Tuning a nanobody against a Bacteroidota HPt domain-containing protein

Target, an HPt domain-containing protein from Bacteroidota: MTPTSHHIDLTYLKNMSGENNELIIEMINIYKAQIPEFIEIMKKGVDDTDWEALASIAHKAKSSVAIMGISYLSEALKEMEVRAKAKTDLETIIMYVADFERICLQSIVELDEAVKNLK

Starting nanobody, numbered sequentially along the chain: QVQLAESGGGLVQPGGSLRLSCSASGGVFDILAYGWYRQAPGKQRELVASILNGPDADTNYADSVKGRFTISRDNVEKRVYLEMNNLKPEDTAVYYCNALTFPSDYWGQGTQVTVSS

In silico complex, binder last:
């Protein structure tokens, strides 16, 4: 059954782990634990117009979402990092932060469902 | 931080063999798995083979290369290899070494393999 909203793609993680479900679940749990902190840092960076914090968190979060196959966010965070380093276009960065929060929270629901199918 | 460097690409005739090598440096003790990926012109990058960096060294292969390609690693030298036998024109691509860590992945710059009659 295919979800109506689907952001994740576990192909990379399955490919690299040799379909080792224990390892896949461990990586998912690390991702889930990181997301609230990433959102908090992004929102504070926007509130403070902290270009360096925004660039740093965009770079870090890009890797995490890429491993979970969330291609839109991987591209959005790349664009966020570029703009933050250039200290420009805060309104677009605000949009990317809103997308990050929305999609990452949805991805956690998708990942929880995927974990059930791995057990 | 992990740095990956590929070598061993080149031009070979159909039916020939090549051995690709990838050296890993930096935070190599954090590596969970290595992979070889390839990208032909106009196509998406695809998995060729992967190997876990644990004691069991579990491997995974794309169907198109099973029985022809072998991934292996040398934990002492921090290298991963791709032994490619019975090469076909369809194997022509840029081959990339990949390493998975927590929470990052790393890629080499690629090495060209050309199989041409």

Every structure and every effect on binding described here is a computed prediction, and none has been measured.

What does S104G do in the nanobody's CDR3 loop?

Prediction: Affinity is about unchanged in the model, so the starting design remains the running best. Serine and glycine both only graze the target's Ser63 and Ile67, which suggests that this side chain contributes little.

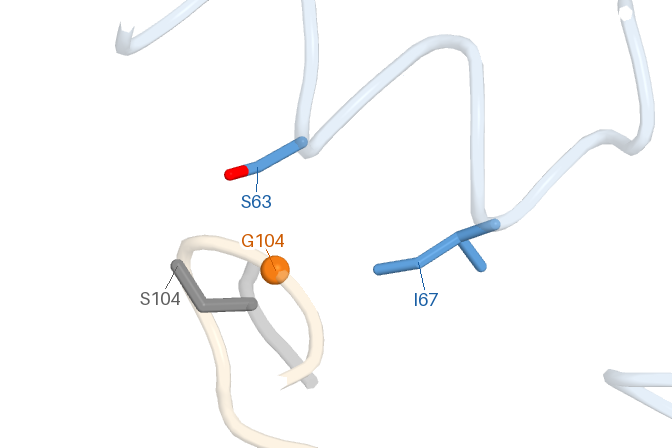
S104G, with the old side chain in gray, the new residue in orange, and target Ser63 and Ile67 in blue. Dashes in these pictures mark polar contacts in a single prediction; a bond that most other predictions lack is treated as absent in the text.

What if A99R puts a long, charged side chain in CDR3?

Prediction: The variant comes out far behind and is dropped. Ala99 only brushes target Tyr12, but with arginine no reliable complex emerges. Arginine may crowd the interface or disturb the loop's shape.

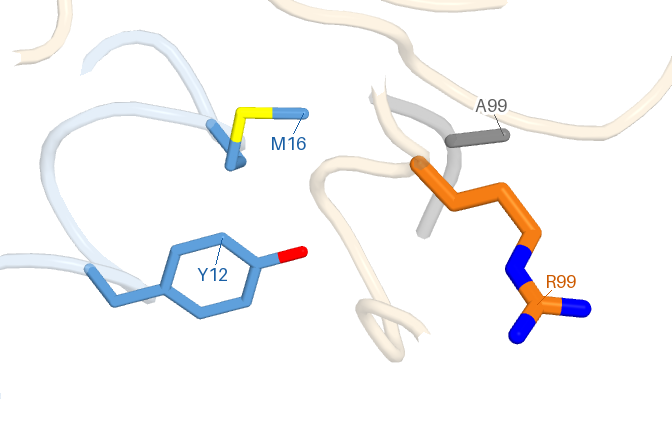
A99R overlaid on the earlier design's pose, with target Tyr12 and Met16.

How does D105T, also in CDR3, fare?

Prediction: Modelled affinity is higher, and this becomes the running best. Asp105 rested against target Tyr12. Threonine keeps that contact, hydrogen-bonds to the tyrosine and reaches target Ile67, while its backbone bonds to target Ser63. A neutral residue bearing both a hydroxyl and a methyl probably suits this partly greasy patch better than a charged one.

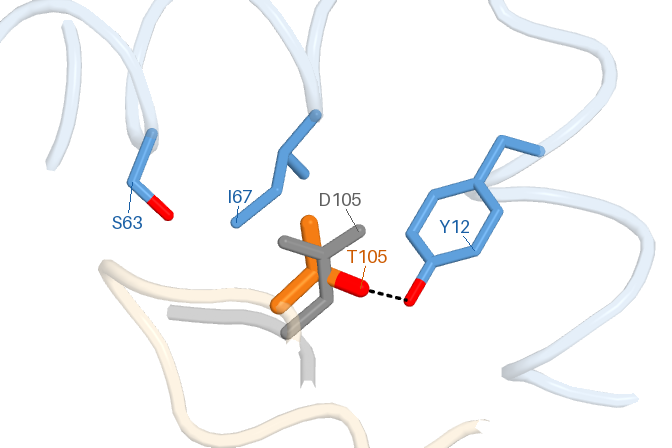
D105T with target Tyr12, Ser63 and Ile67.

What happens when L52F brings an aromatic ring into CDR2?

Prediction: This variant falls behind, so leucine stays. Leu52 lies against target Ser17, whereas phenylalanine meets target Leu23 instead. The binder's Asn60 also loses its hydrogen bond to the backbone of target Asn15, and the new contact apparently does not repay these losses.

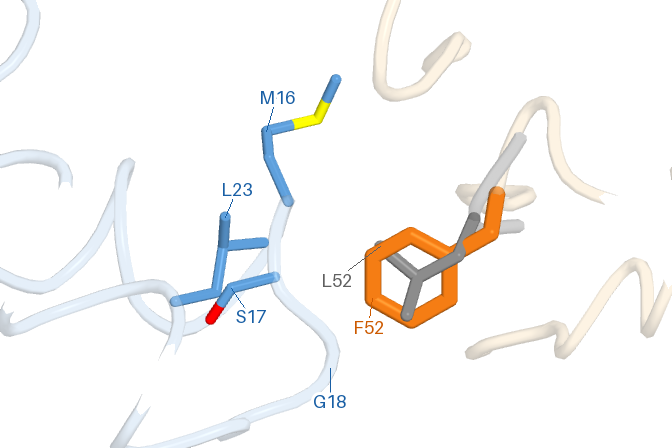
L52F with target Met16, Ser17, Gly18 and Leu23.

What does the CDR3 mutation L100T do?

Prediction: Computed affinity is much lower, and the mutation is discarded. Leu100 nestles among target Tyr12, Met16, Met27 and Ile67, while the threonine variant cannot be placed with confidence. A shorter, more polar side chain probably leaves this hydrophobic patch poorly filled.

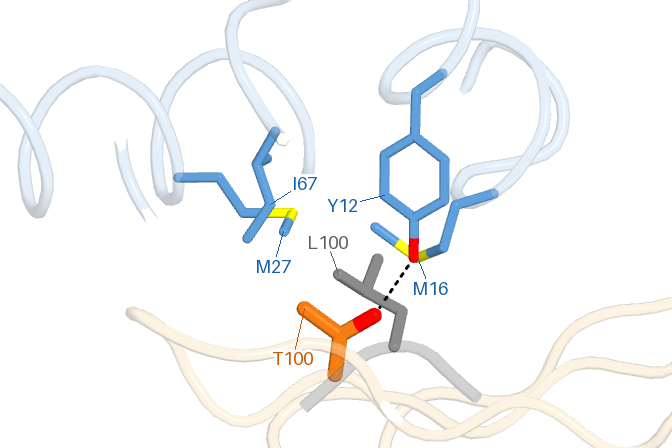
L100T with target Tyr12, Met16, Met27 and Ile67.

And L100I, which swaps leucine for its isomer?

Prediction: Isoleucine comes out behind, and Leu100 is retained. Both touch the same target residues, so the contacts do not explain the gap. Branching closer to the backbone, as threonine also does, may fit less well.

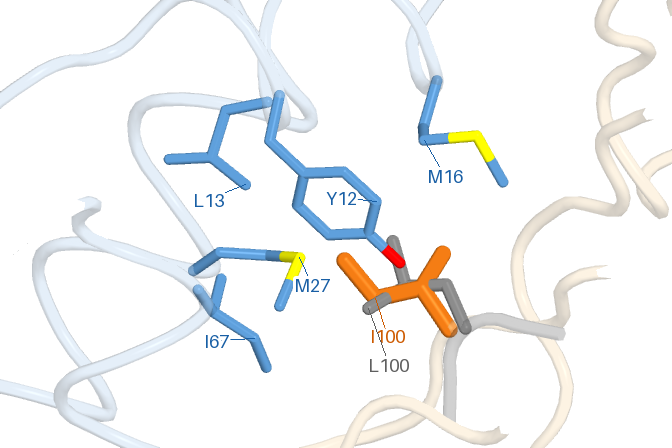
L100I with target Tyr12, Leu13, Met16, Met27 and Ile67.

In CDR1, what comes of A33L?

Prediction: Expected affinity drops sharply, so alanine stays. Ala33 sits against target Met16, and leucine yields no trustworthy binding arrangement. Although leucine suits methionine chemically, there may be room here for little more than a methyl group.

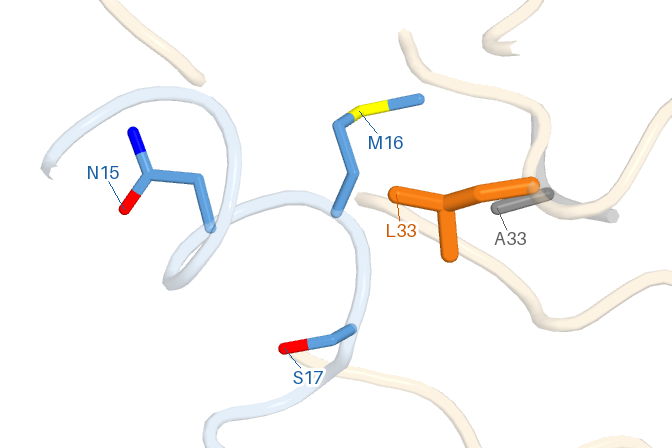
A33L overlaid on the earlier design's pose, with target Asn15, Met16 and Ser17.

How does F102L in CDR3 compare?

Prediction: It comes out ahead and joins D105T in the running best. Phe102 touched target Met27, Ile30, Tyr31, Ile67 and Met68, of which leucine keeps only Met27 and Ile30. The contacts alone do not explain the gain, though a smaller hydrophobic side chain may settle in with less strain.

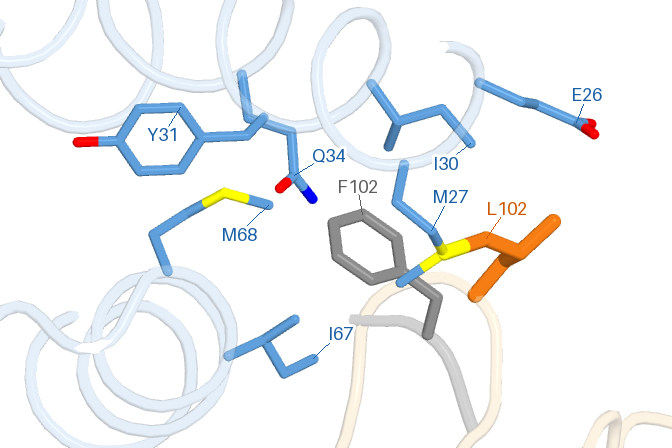
F102L with target residues including Met27, Ile30, Tyr31, Ile67 and Met68.

What if T105L makes position 105 purely hydrophobic?

Prediction: Affinity is computed to be lower, and threonine is kept. Leucine touches target Ala66 as well as Tyr12 and Ile67, but gives up the hydrogen bonds to target Tyr12 and Ser63. The extra packing seems a poor trade for them.

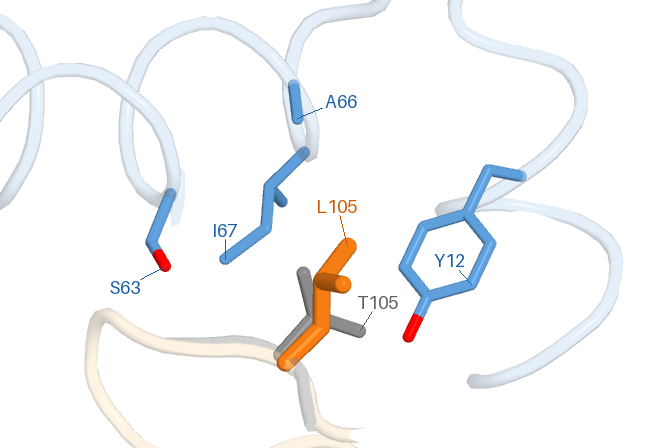
T105L with target Tyr12, Ser63, Ala66 and Ile67.

What does a larger ring do in CDR1, through Y34W?

Prediction: The variant is about level with the running best and is not adopted. Like tyrosine, tryptophan only skims target Met16, so the added bulk finds no new partner.

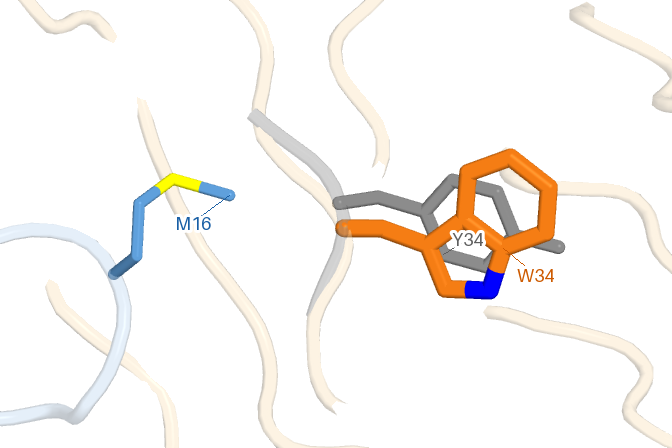
Y34W with target Met16.

What about Y34M, which replaces that ring with a flexible chain?

Prediction: Modelled affinity holds roughly steady, and Tyr34 stays. Methionine makes the same glancing contact with target Met16, suggesting that the interface depends little on this side chain.

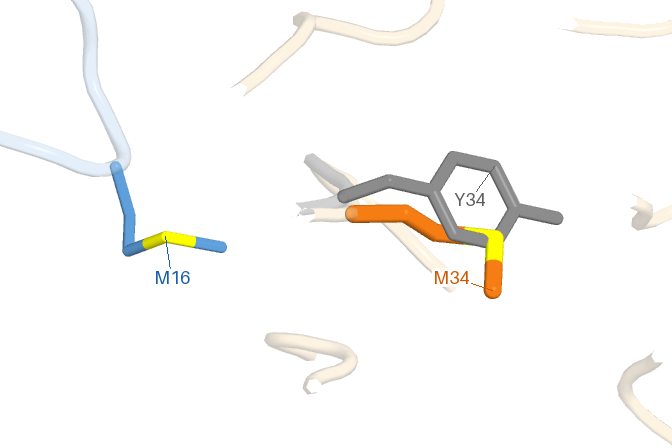
Y34M with target Met16.

Back in CDR2, how does L52Y fare?

Prediction: It roughly ties, leaving Leu52 in place. Tyrosine keeps the contact with target Ser17, adds Asn20 and Leu23, and hydrogen-bonds to Asn20. As with phenylalanine, binder Asn60 loses its bond to the target's Asn15 backbone, but here the gains appear to offset the loss.

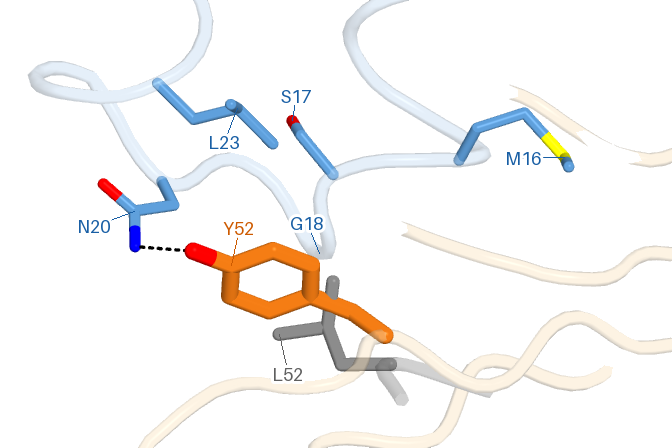
L52Y with target residues including Ser17, Asn20 and Leu23.

What happens when A99P introduces a proline into CDR3?

Prediction: Computed affinity is far lower, and alanine is kept. Ala99 hardly meets target Tyr12, yet proline, like arginine, leaves the complex uncertain. That such different replacements both do badly suggests that alanine supports the loop's conformation.

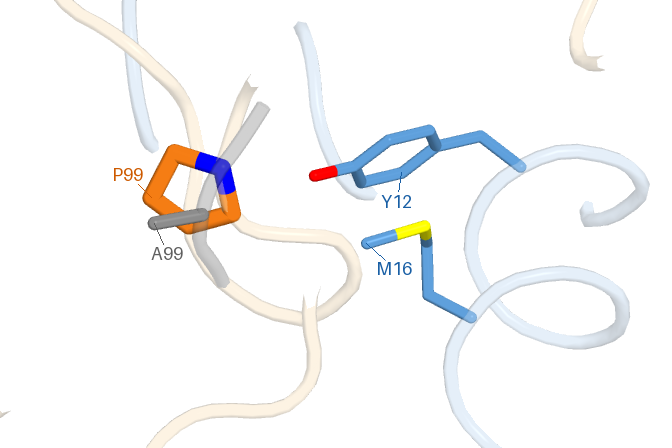
A99P overlaid on the earlier design's pose, with target Tyr12 and Met16.

What does T105S do, keeping the hydroxyl and removing the methyl?

Prediction: Serine comes out behind, so Thr105 stays. It retains the hydrogen bonds to target Tyr12 and Ser63 and the packing against Tyr12 and Ile67, leaving the loss unexplained by contacts. Threonine's methyl may tighten the fit or steady the hydroxyl.

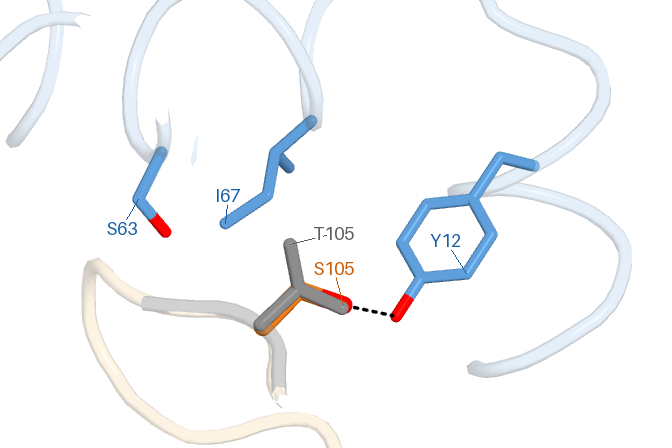
T105S with target Tyr12, Ser63 and Ile67.

How does N98R, at the base of CDR3, compare?

Prediction: It trails by a wide margin and is set aside. Asn98 lies against target Tyr12 and hydrogen-bonds to it, while the arginine variant has no dependable placement. Arginine can donate hydrogen bonds too, but is probably too long to reproduce this one.

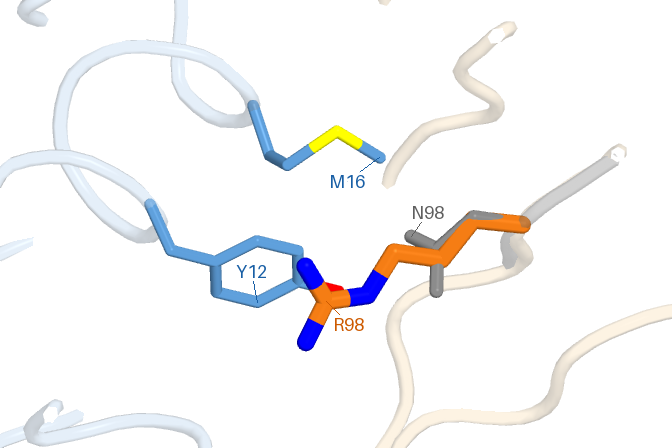
N98R overlaid on the earlier design's pose, with target Tyr12 and Met16.

What if T105E places a negative charge on a longer side chain?

Prediction: Expected affinity is lower, and threonine remains. Glutamate preserves the packing with target Tyr12 and Ile67 and the backbone bond to Ser63. Like aspartate and leucine, however, it lacks the hydrogen bond to Tyr12, which plausibly accounts for part of the loss.

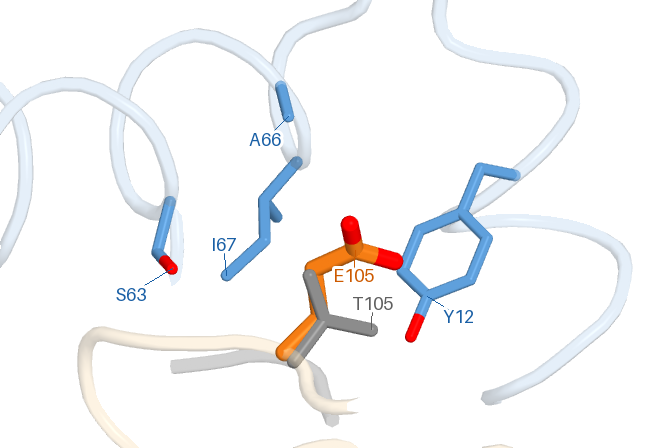
T105E with target Tyr12, Ser63, Ala66 and Ile67.

What does an unbranched side chain do in CDR1, through A33M?

Prediction: The variant lands far behind and is dropped. Where alanine fitted against target Met16, methionine gives no convincing complex. Together with A33L, this points to a size limit that flexibility cannot overcome.

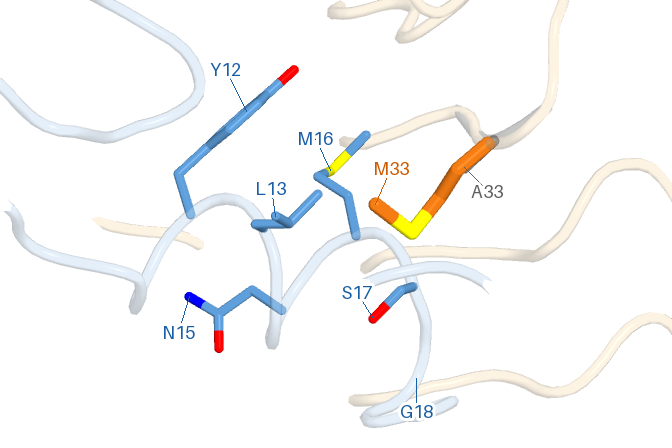
A33M overlaid on the earlier design's pose, with target residues including Tyr12, Asn15, Met16 and Ser17.

What comes of N98M, trading an amide for a nonpolar chain?

Prediction: Modelled affinity falls steeply, so Asn98 stays. Methionine cannot replace asparagine's hydrogen bond to target Tyr12, and the binding mode becomes uncertain. Given arginine's result, this position seems to need a compact polar residue.

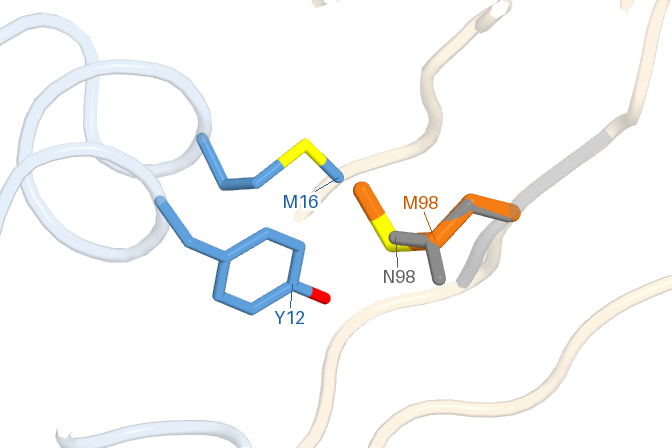
N98M overlaid on the earlier design's pose, with target Tyr12 and Met16.

What happens when P103S removes a proline from CDR3?

Prediction: Computed affinity is higher, and the mutation is kept. Pro103 leaned on target Gln34, whereas Ser103 makes a backbone hydrogen bond to target Ser64. Contact with target Met27 also passes from the binder's Leu102 to its Leu100. Releasing proline's constraint may let the loop settle more favorably.

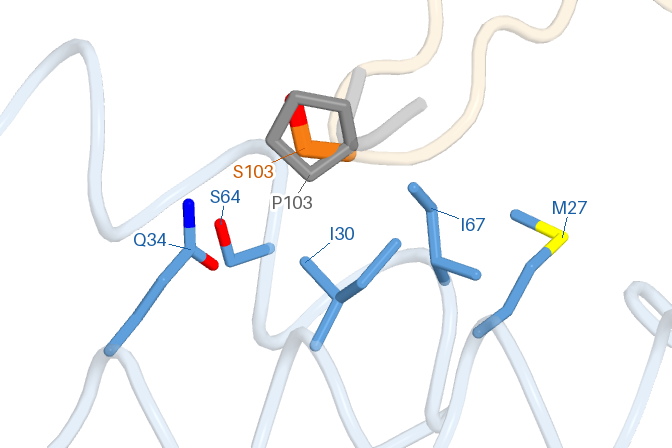
P103S with target Met27, Ile30, Gln34, Ser64 and Ile67.

The best design overall carries F102L, P103S and D105T, and comes out far ahead of the starting nanobody in the prediction.

Its sequence: QVQLAESGGGLVQPGGSLRLSCSASGGVFDILAYGWYRQAPGKQRELVASILNGPDADTNYADSVKGRFTISRDNVEKRVYLEMNNLKPEDTAVYYCNALTLSSTYWGQGTQVTVSS

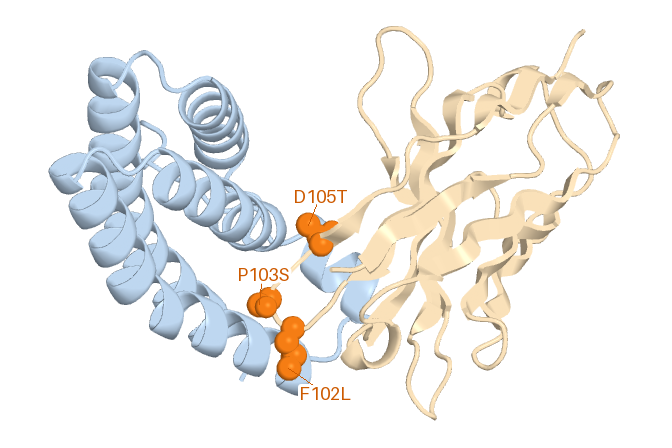
The final complex, with the target in pale blue, the binder in pale orange and the mutated side chains as orange spheres.

The predictions favor a binder that covers the target's hydrophobic patch of Tyr12, Met16, Met27 and Ile67 and sets hydrogen bonds around it. In CDR3, that means leucine at 100 to fill the patch, with Asn98 and Thr105 bonding to target Tyr12. Leucine is preferred to phenylalanine at 102, where it ends up against target Glu26 and Ile30, and serine to proline at 103. Elsewhere, the binder's small Ala33 fits against target Met16, and its Leu52 against target Ser17. Binder residues Tyr37, Leu47, Ser50 and Asn60 complete the interface around target Tyr12, Asn15 and Met16, though they were not varied.

The predictions argue against bulk at binder position 33, long side chains at 98, arginine or proline at 99, threonine or isoleucine at 100, and phenylalanine at 52. At 105, acidic residues, leucine and serine all trail threonine, while the mutations tried at 34 and 104 make little difference.